How does a binder grip a surface where aromatic rings lie among acidic and amide side chains? The rings call for close nonpolar packing, while their polar neighbours need hydrogen-bond partners to replace any water they lose. This site on a bacterial DUF2958 domain-containing protein poses that problem to a nanobody.

Target sequence: MQDKLKFLEAFISKTQLIAIKNFLGTEEKDFYIAKINEVFETIKNMPKTYDTDGEGDSAIVYLHYFINDSDFYITEKDIEDEQLQAFGLVSLSGDEPELGYVPISELIDMNVELDLYWSHKTLKKVIEEF

Starting nanobody: QVQLQESGGGLVQAGGSLRLSCAASGRTFSIAVIGWFRQAPGKEREFVATVAWLTGNTVYADFVKGRFTLSRDNAKNMVYLQMNSLKPEDTAVYYCGALNPLRRIRIPASYDYWGQGTQVTVSS

Structure prediction before any mutation:
């Protein structure tokens, strides 16, 4: 558990991670243990930046971050350059979503919340729900 | 699966203050966002403020203009709406709602669970 939490410091904002750790000392601990494990495995196994060039809207959104009215839908991660950068769909303040690269470290610094209830779905499905 | 109960409403003179509470129970771990909405007679339910359950990030409607402050206490499963400098147009039934999945936090239809409401009446 501690090794997974250490790994997730790069993918979960500090305030959210503190809240999760506090719940590990409560009767809700089993729920959050399960979510930590699910998120860890999702991030570990999700595609790297070098693929998906031909996937377009068929790419799977593995992570959903939100802050206020803004949403970030992540389809792949870049771990080769030691840059914590991801590619996905960005919707700022409810505006039309745009594809682009997103430095995950910048998201974490903005105090985004990782959606612990995200069900993996295609970019096509996400766009259709706007 | 989530139950919400508002409290703290009442009658107050213009310029006064009230603190509303939203108590959550049941499967509270399924809550992503708690939102406050209000509804005046003959009007639709309108967005007031939201707080993200784990990060504490807050969003306020423009008409709030710093008069209201939203906070949460996850240990007690409580959300508080401190309302200051109240005006007669703030008169409404105030509702808290719980949102999951996370989308369109300002839209009442996004919220799956609602409290029964608490009346706030601001006299001139």
């Amino acid at each position: 558990m501690q090794d997974k939490l250490k790994f997730l410091e790069a993918f979960i904002s500090k305030t959210q991670l503190i809240a999760i750790k506090n719940f590990l000392g409560t009767e809700e601990k089993d729920f959050y243990i399960a979510k930590i494990n699910e998120v860890f495995e999702t991030i570990k196994n999700m595609p790297k930046t070098y693929d998906t060039d031909g996937e377009g809207d068929s790419a799977i959104v593995y992570l959903h971050y939100f802050i206020n009215d803004s949403d970030f839908y992540i389809t792949e991660k870049d771990i080769e350059d030691e840059q914590l950068q991801a590619f996905g769909l960005v919707s700022l303040s409810g505006d039309e979503p745009e594809l682009g690269y997103v430095p995950i470290s910048e998201l974490i610094d903005m105090n985004v919340e990782l959606d612990l209830y995200w069900s993996h779905k295609t970019l096509k499905k996400v766009i259709e729900e706007f | 699966q989530v139950q919400l109960q508002e409290s703290g409403g009442g009658l107050v003179q213009a310029g006064g203050s009230l603190r509303l509470s939203c108590a959550a129970s049941g499967r509270t771990f399924s809550i992503a966002v708690i939102g406050w909405f209000r509804q005046a007679p003959g009007k639709e339910r309108e967005f007031v403020a939201t707080v993200a359950w784990l990060t504490g990030n807050t969003v306020y409607a423009d008409f709030v203009k710093g008069r209201f402050t939203l906070s949460r206490d996850n240990a007690k499963n409580m959300v508080y709406l401190q309302m200051n400098s109240l005006k007669p147009e703030d008169t409404a039934v105030y509702y808290c709602g719980a949102l999951n999945p996370l989308r369109r936090i300002r839209i009442p239809a996004s919220y799956d669970y609602w409290g029964q409401g608490t009346q706030v009446t601001v006299s001139s």

All structures and binding effects here are computed and would need checking by experiment. Numbering is sequential along each chain, and each trial mutates the parent sequence, the best design so far.

Q: I'm tempted to drop N57->V with R103->A from the panel. Would I miss a better binder?

A: No, drop it; predicted binding declines sharply. In CDR2, N57 rests against target I67 and hydrogen-bonds to the backbone and side chain of target N111, while R103 in CDR3 only grazes target E129. The variant has no reliable pose, but valine's side chain cannot form those bonds, a plausible cost.

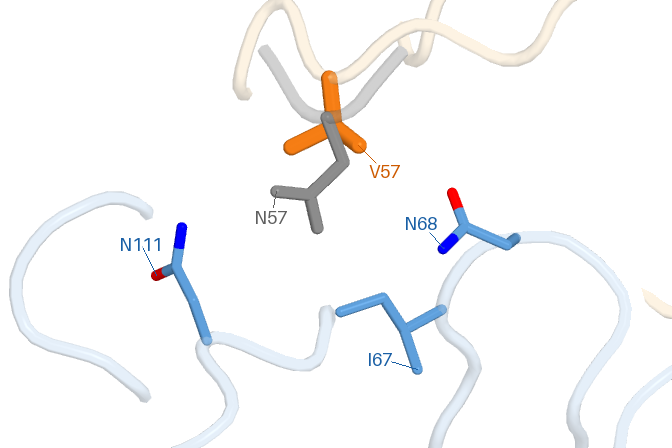
N57->V near target I67, N68 and N111, with the old side chain gray, the new one orange and target residues blue. Here and below, any dashes link polar atoms that lie close in one sampled model; the description keeps to bonds found in a majority of the models.

Q: How does T28->R with L102->V compare with the parent sequence?

A: It outperforms the parent in predicted affinity, and both mutations carry forward. In CDR3, L102 meets target F66; the shorter valine also contacts target H64 and D115, with a backbone hydrogen bond to the latter. CDR1 position 28 trades its hydrogen bond to target E28 for a brush with F31, and binder A32 gains contact with target Y117. A closer CDR3 fit may explain the gain, though neither mutation is tested alone.

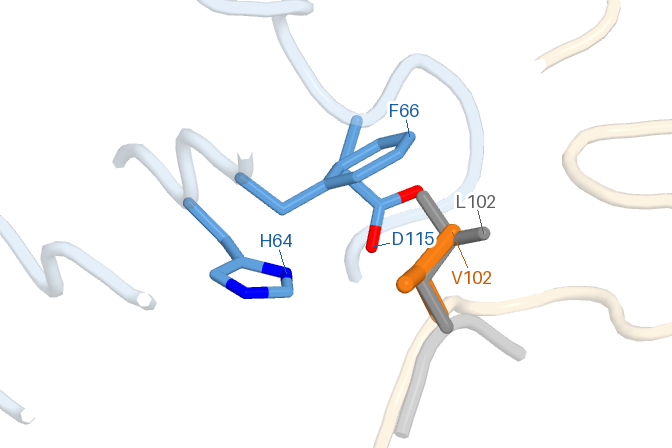
L102->V beside target H64, F66 and D115.

Q: Briefly: T58->V with N100->F, and binding?

A: The pair greatly impairs predicted binding. CDR2 position 58 still skims target N68, CDR3 position 100 still leans on target Y117, and binder L54 even gains target Y32. These contacts do not explain the loss.

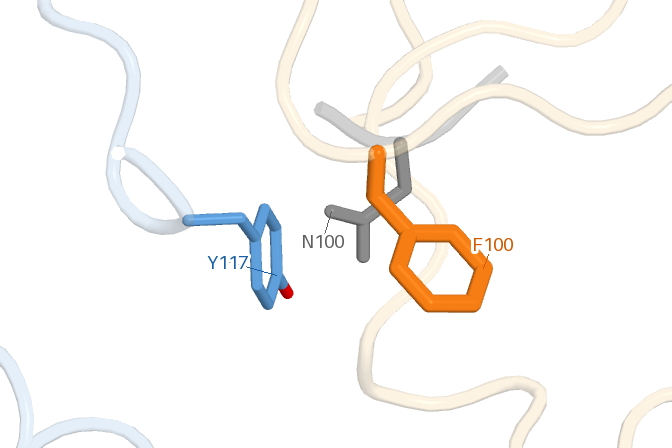
N100->F beside target Y117.

Q: Would dropping R27->D, V102->I and R104->L mean missing a better binder?

A: No; modelled binding falls steeply, and no dependable pose emerges. Binder R27 lightly touches target E27 and E28, and binder R104 grazes target E129 and F130. Losing positive charge near these acids may hurt, as might extra bulk at binder 102, against target H64, F66 and D115.

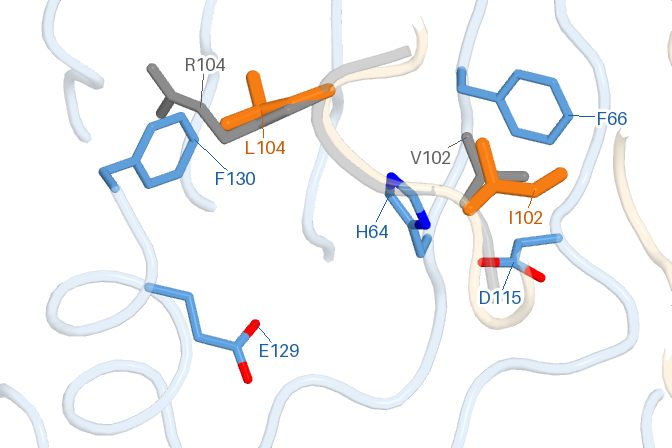
V102->I and R104->L with target H64, F66, D115, E129 and F130.

Q: How does the variant with R27->P, S30->F and R106->N compare in affinity?

A: It is predicted to fall far short of the parent, and its placement is uncertain. In CDR1, little S30 fits against target F31 and Y117, where phenylalanine may crowd, and proline at 27 could distort the loop. Neutral asparagine also cannot keep the salt bridge from binder R106 to target D69.

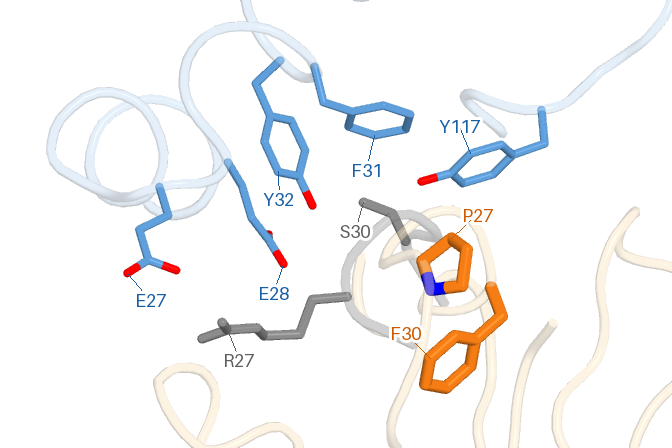
S30->F and R27->P, laid onto the earlier design's pose, near target E27, E28, F31 and Y117.

Q: In short, what do L54->I and N100->D do to binding?

A: They severely impair it in the prediction, leaving no convincing pose. In CDR2, L54 nestles against target helix residues Q16, A19 and F23, and isoleucine branches differently. Aspartate would bring a negative charge to target Y117, near acidic D115. Either could be responsible.

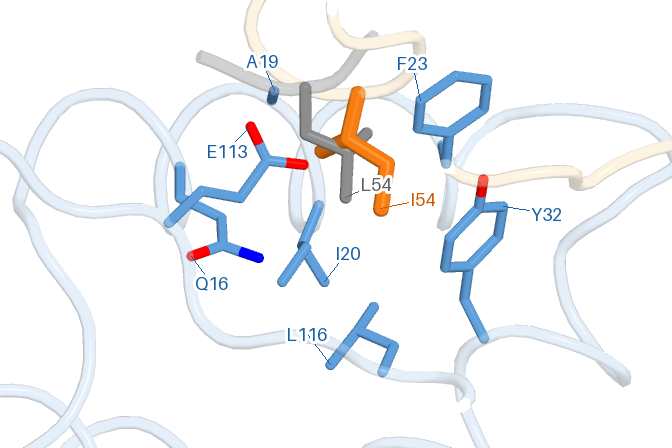
L54->I among target Q16, A19, F23 and Y32.

Q: Would I lose a better binder by setting aside T58->M with N100->L?

A: No; expected binding declines greatly. Binder 58 remains marginal at target N68, but L100 only grazes target Y117 where asparagine packs, and binder P101 loses that ring too. Leucine may shift CDR3 away from the tyrosine.

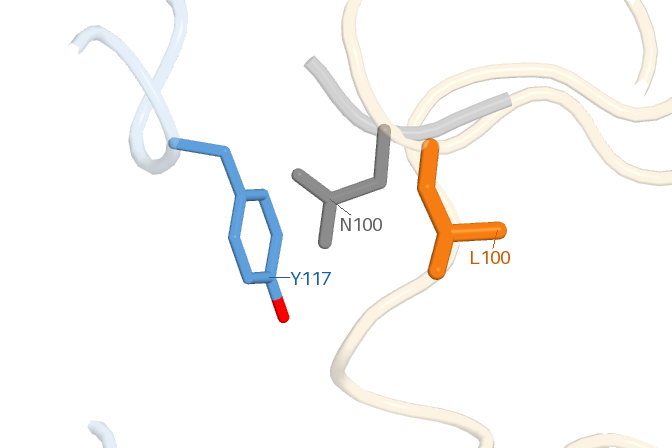
N100->L beside target Y117.

Q: How do L99->G, N100->V and V102->R together measure up to the parent sequence?

A: They surpass it in predicted affinity, and all carry forward. Binder V100 keeps the packing on target Y117, while position 99 has no steady contact before or after. R102 gives up valine's contacts with target H64, F66 and D115, yet binder R103 gains target F130. Flexible glycine and compact valine may let the loop resettle, but the contacts alone do not explain the gain.

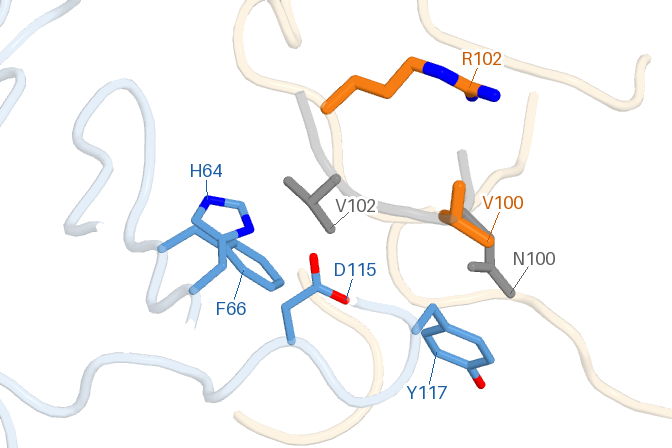
V102->R and N100->V with target H64, F66, D115 and Y117.

Q: Briefly: F29->W with I31->A, and binding?

A: The pair improves predicted binding and joins the parent sequence. Binder F29 merely brushes target F31 and Y117, whereas W29 presses on target E28 and F31 and makes a backbone hydrogen bond to Y117, a bond that binder position 31 loses. Binder W53 gains target F23, and binder R106 loses packing on target D69 but keeps its salt bridge. The broader tryptophan ring probably fills this patch better, though alanine may contribute.

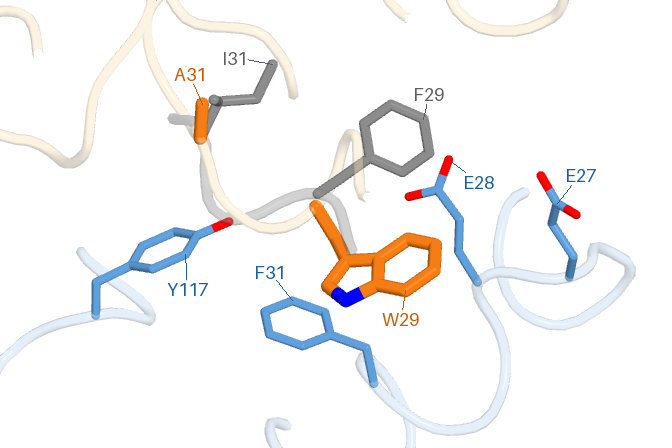
F29->W and I31->A near target E28, F31 and Y117.

Q: I might leave out L54->V, V100->A and R106->Y. Would that cost me a better binder?

A: No; computed binding drops heavily, with no trustworthy pose. The smaller side chains may leave gaps where binder L54 meets target Q16, A19, F23 and Y32, and where binder V100 meets target Y117. Tyrosine also lacks the charge to pair with target D69.

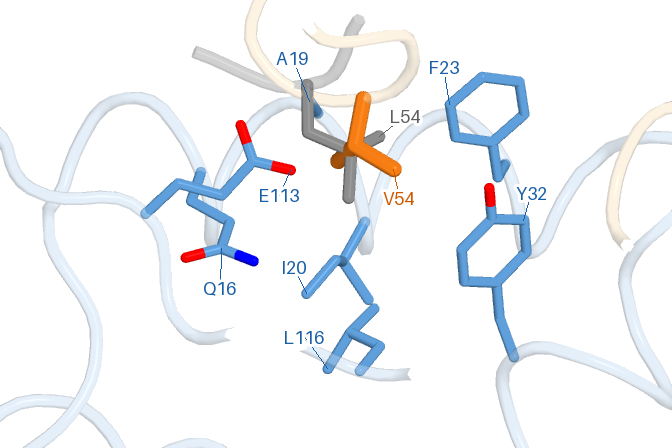
L54->V among target Q16, A19, F23 and Y32.

Q: Where does the variant with W29->F, A32->P and V100->N stand against the parent sequence?

A: It falls short in predicted affinity. F29 keeps only a faint touch on target Y117, P32 adds target F66, and N100 swaps packing on Y117 for a hydrogen bond to target D115. Binder R28 gains target F31 but loses a salt bridge to E28, and binder P101 leaves target F66 and D115. Binder R102 reaches target H64 but nears the like-charged K121. The losses apparently outweigh the gains.

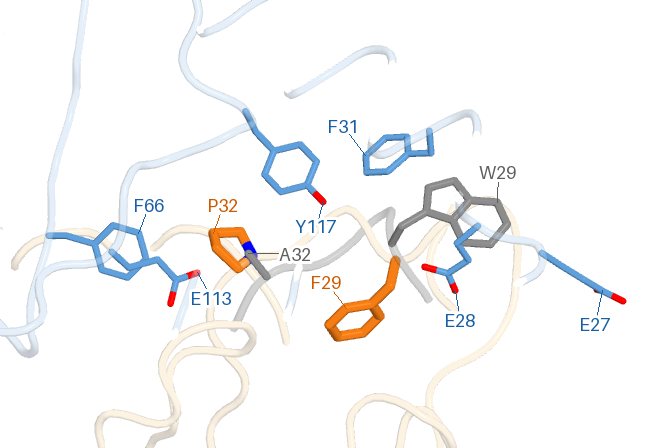
W29->F and A32->P near target E28, F31, F66 and Y117.

Q: Quickly: N57->E with P101->V, and binding?

A: Predicted binding is badly impaired, and the pose is unresolved. Binder P101 lies against target F66, D115 and Y117, and its rigid ring may brace CDR3. Glutamate, longer and charged, probably cannot reproduce the hydrogen bonds from binder N57 to target N111.

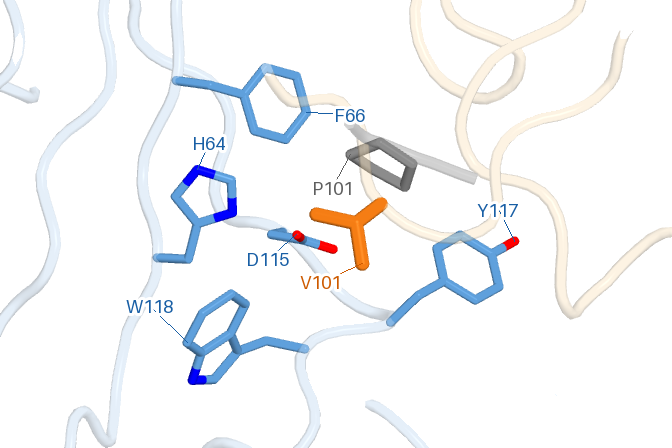
P101->V beside target F66, D115 and Y117.

Q: If I discard T55->R with P101->L, do I miss a better binder?

A: No; modelled binding is far weaker, with no credible placement. In CDR2, T55 sits against target Q16 and E113, hydrogen-bonding to E113 through backbone and side chain. Arginine complements that acid's charge but may be too long, and losing the proline could matter as much.

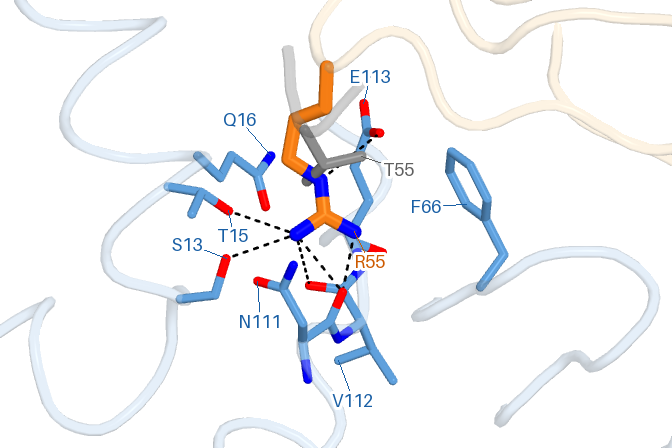
T55->R near target T15, Q16 and E113.

Q: How do R28->F, A52->V and L54->F compare with the parent sequence?

A: They fall far below it in expected affinity, without a settled pose. Phenylalanine cannot replace binder R28's salt bridge to target E28 or its hydrogen bond to Y32. Added bulk may also crowd binder 52 against target F66, and binder 54 against the target helix.

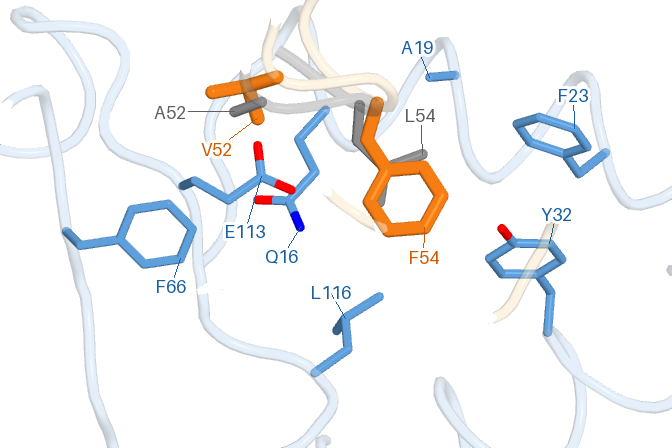
L54->F and A52->V among target Q16, A19, F23, Y32 and F66.

Q: Briefly: R28->T with T55->G, and binding?

A: The pair greatly impairs predicted binding. Binder T28 hydrogen-bonds to target E28 in place of the salt bridge, and G55 retains only the backbone bond to target E113. Binder W29 gains a backbone bond to target E28 and packing on Y32, but binder V33 and R103 lose target F66 and D71, respectively. The side chains removed probably matter, though their shares cannot be separated.

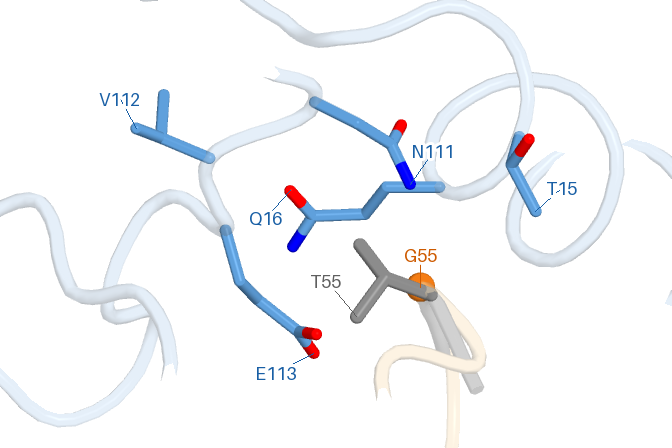
T55->G near target T15, Q16 and E113.

The best design overall carries T28->R, F29->W, I31->A, L99->G, N100->V and L102->R. Its interface is confidently modelled, and it is predicted to bind far better than the start.

Final nanobody: QVQLQESGGGLVQAGGSLRLSCAASGRRWSAAVIGWFRQAPGKEREFVATVAWLTGNTVYADFVKGRFTLSRDNAKNMVYLQMNSLKPEDTAVYYCGAGVPRRRIRIPASYDYWGQGTQVTVSS

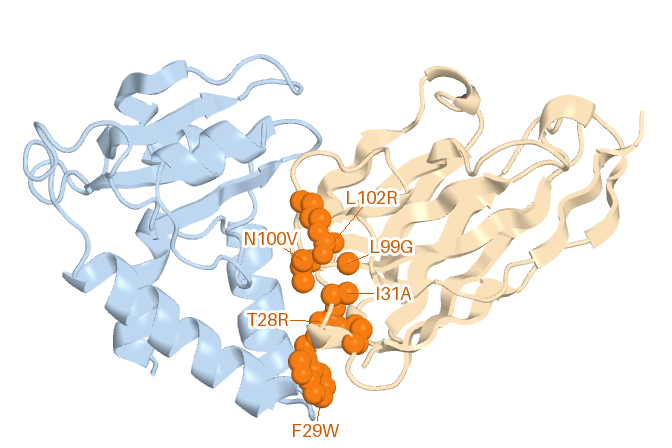
The whole final complex, with the target pale blue, the binder pale orange and side chains that differ from the start as orange spheres.

What does this target want from a binder? Since mutations come in groups, each preference is an inference. In CDR1, the predictions favor arginine at 28 for target E28 and a broad aromatic at 29 against target F31. In CDR2, they favor small A52 at target F66, leucine's shape at 54 against the helix, and short hydrogen-bonding T55 and N57 for target E113 and N111. In CDR3, they favor compact V100 and rigid P101 on target Y117, with arginines at 103 and 106 by target D71 and D69. They weigh against reshaping binder 54, replacing P101, enlarging position 100, stripping polar partners from CDR2, or adding negative charge near this acidic surface.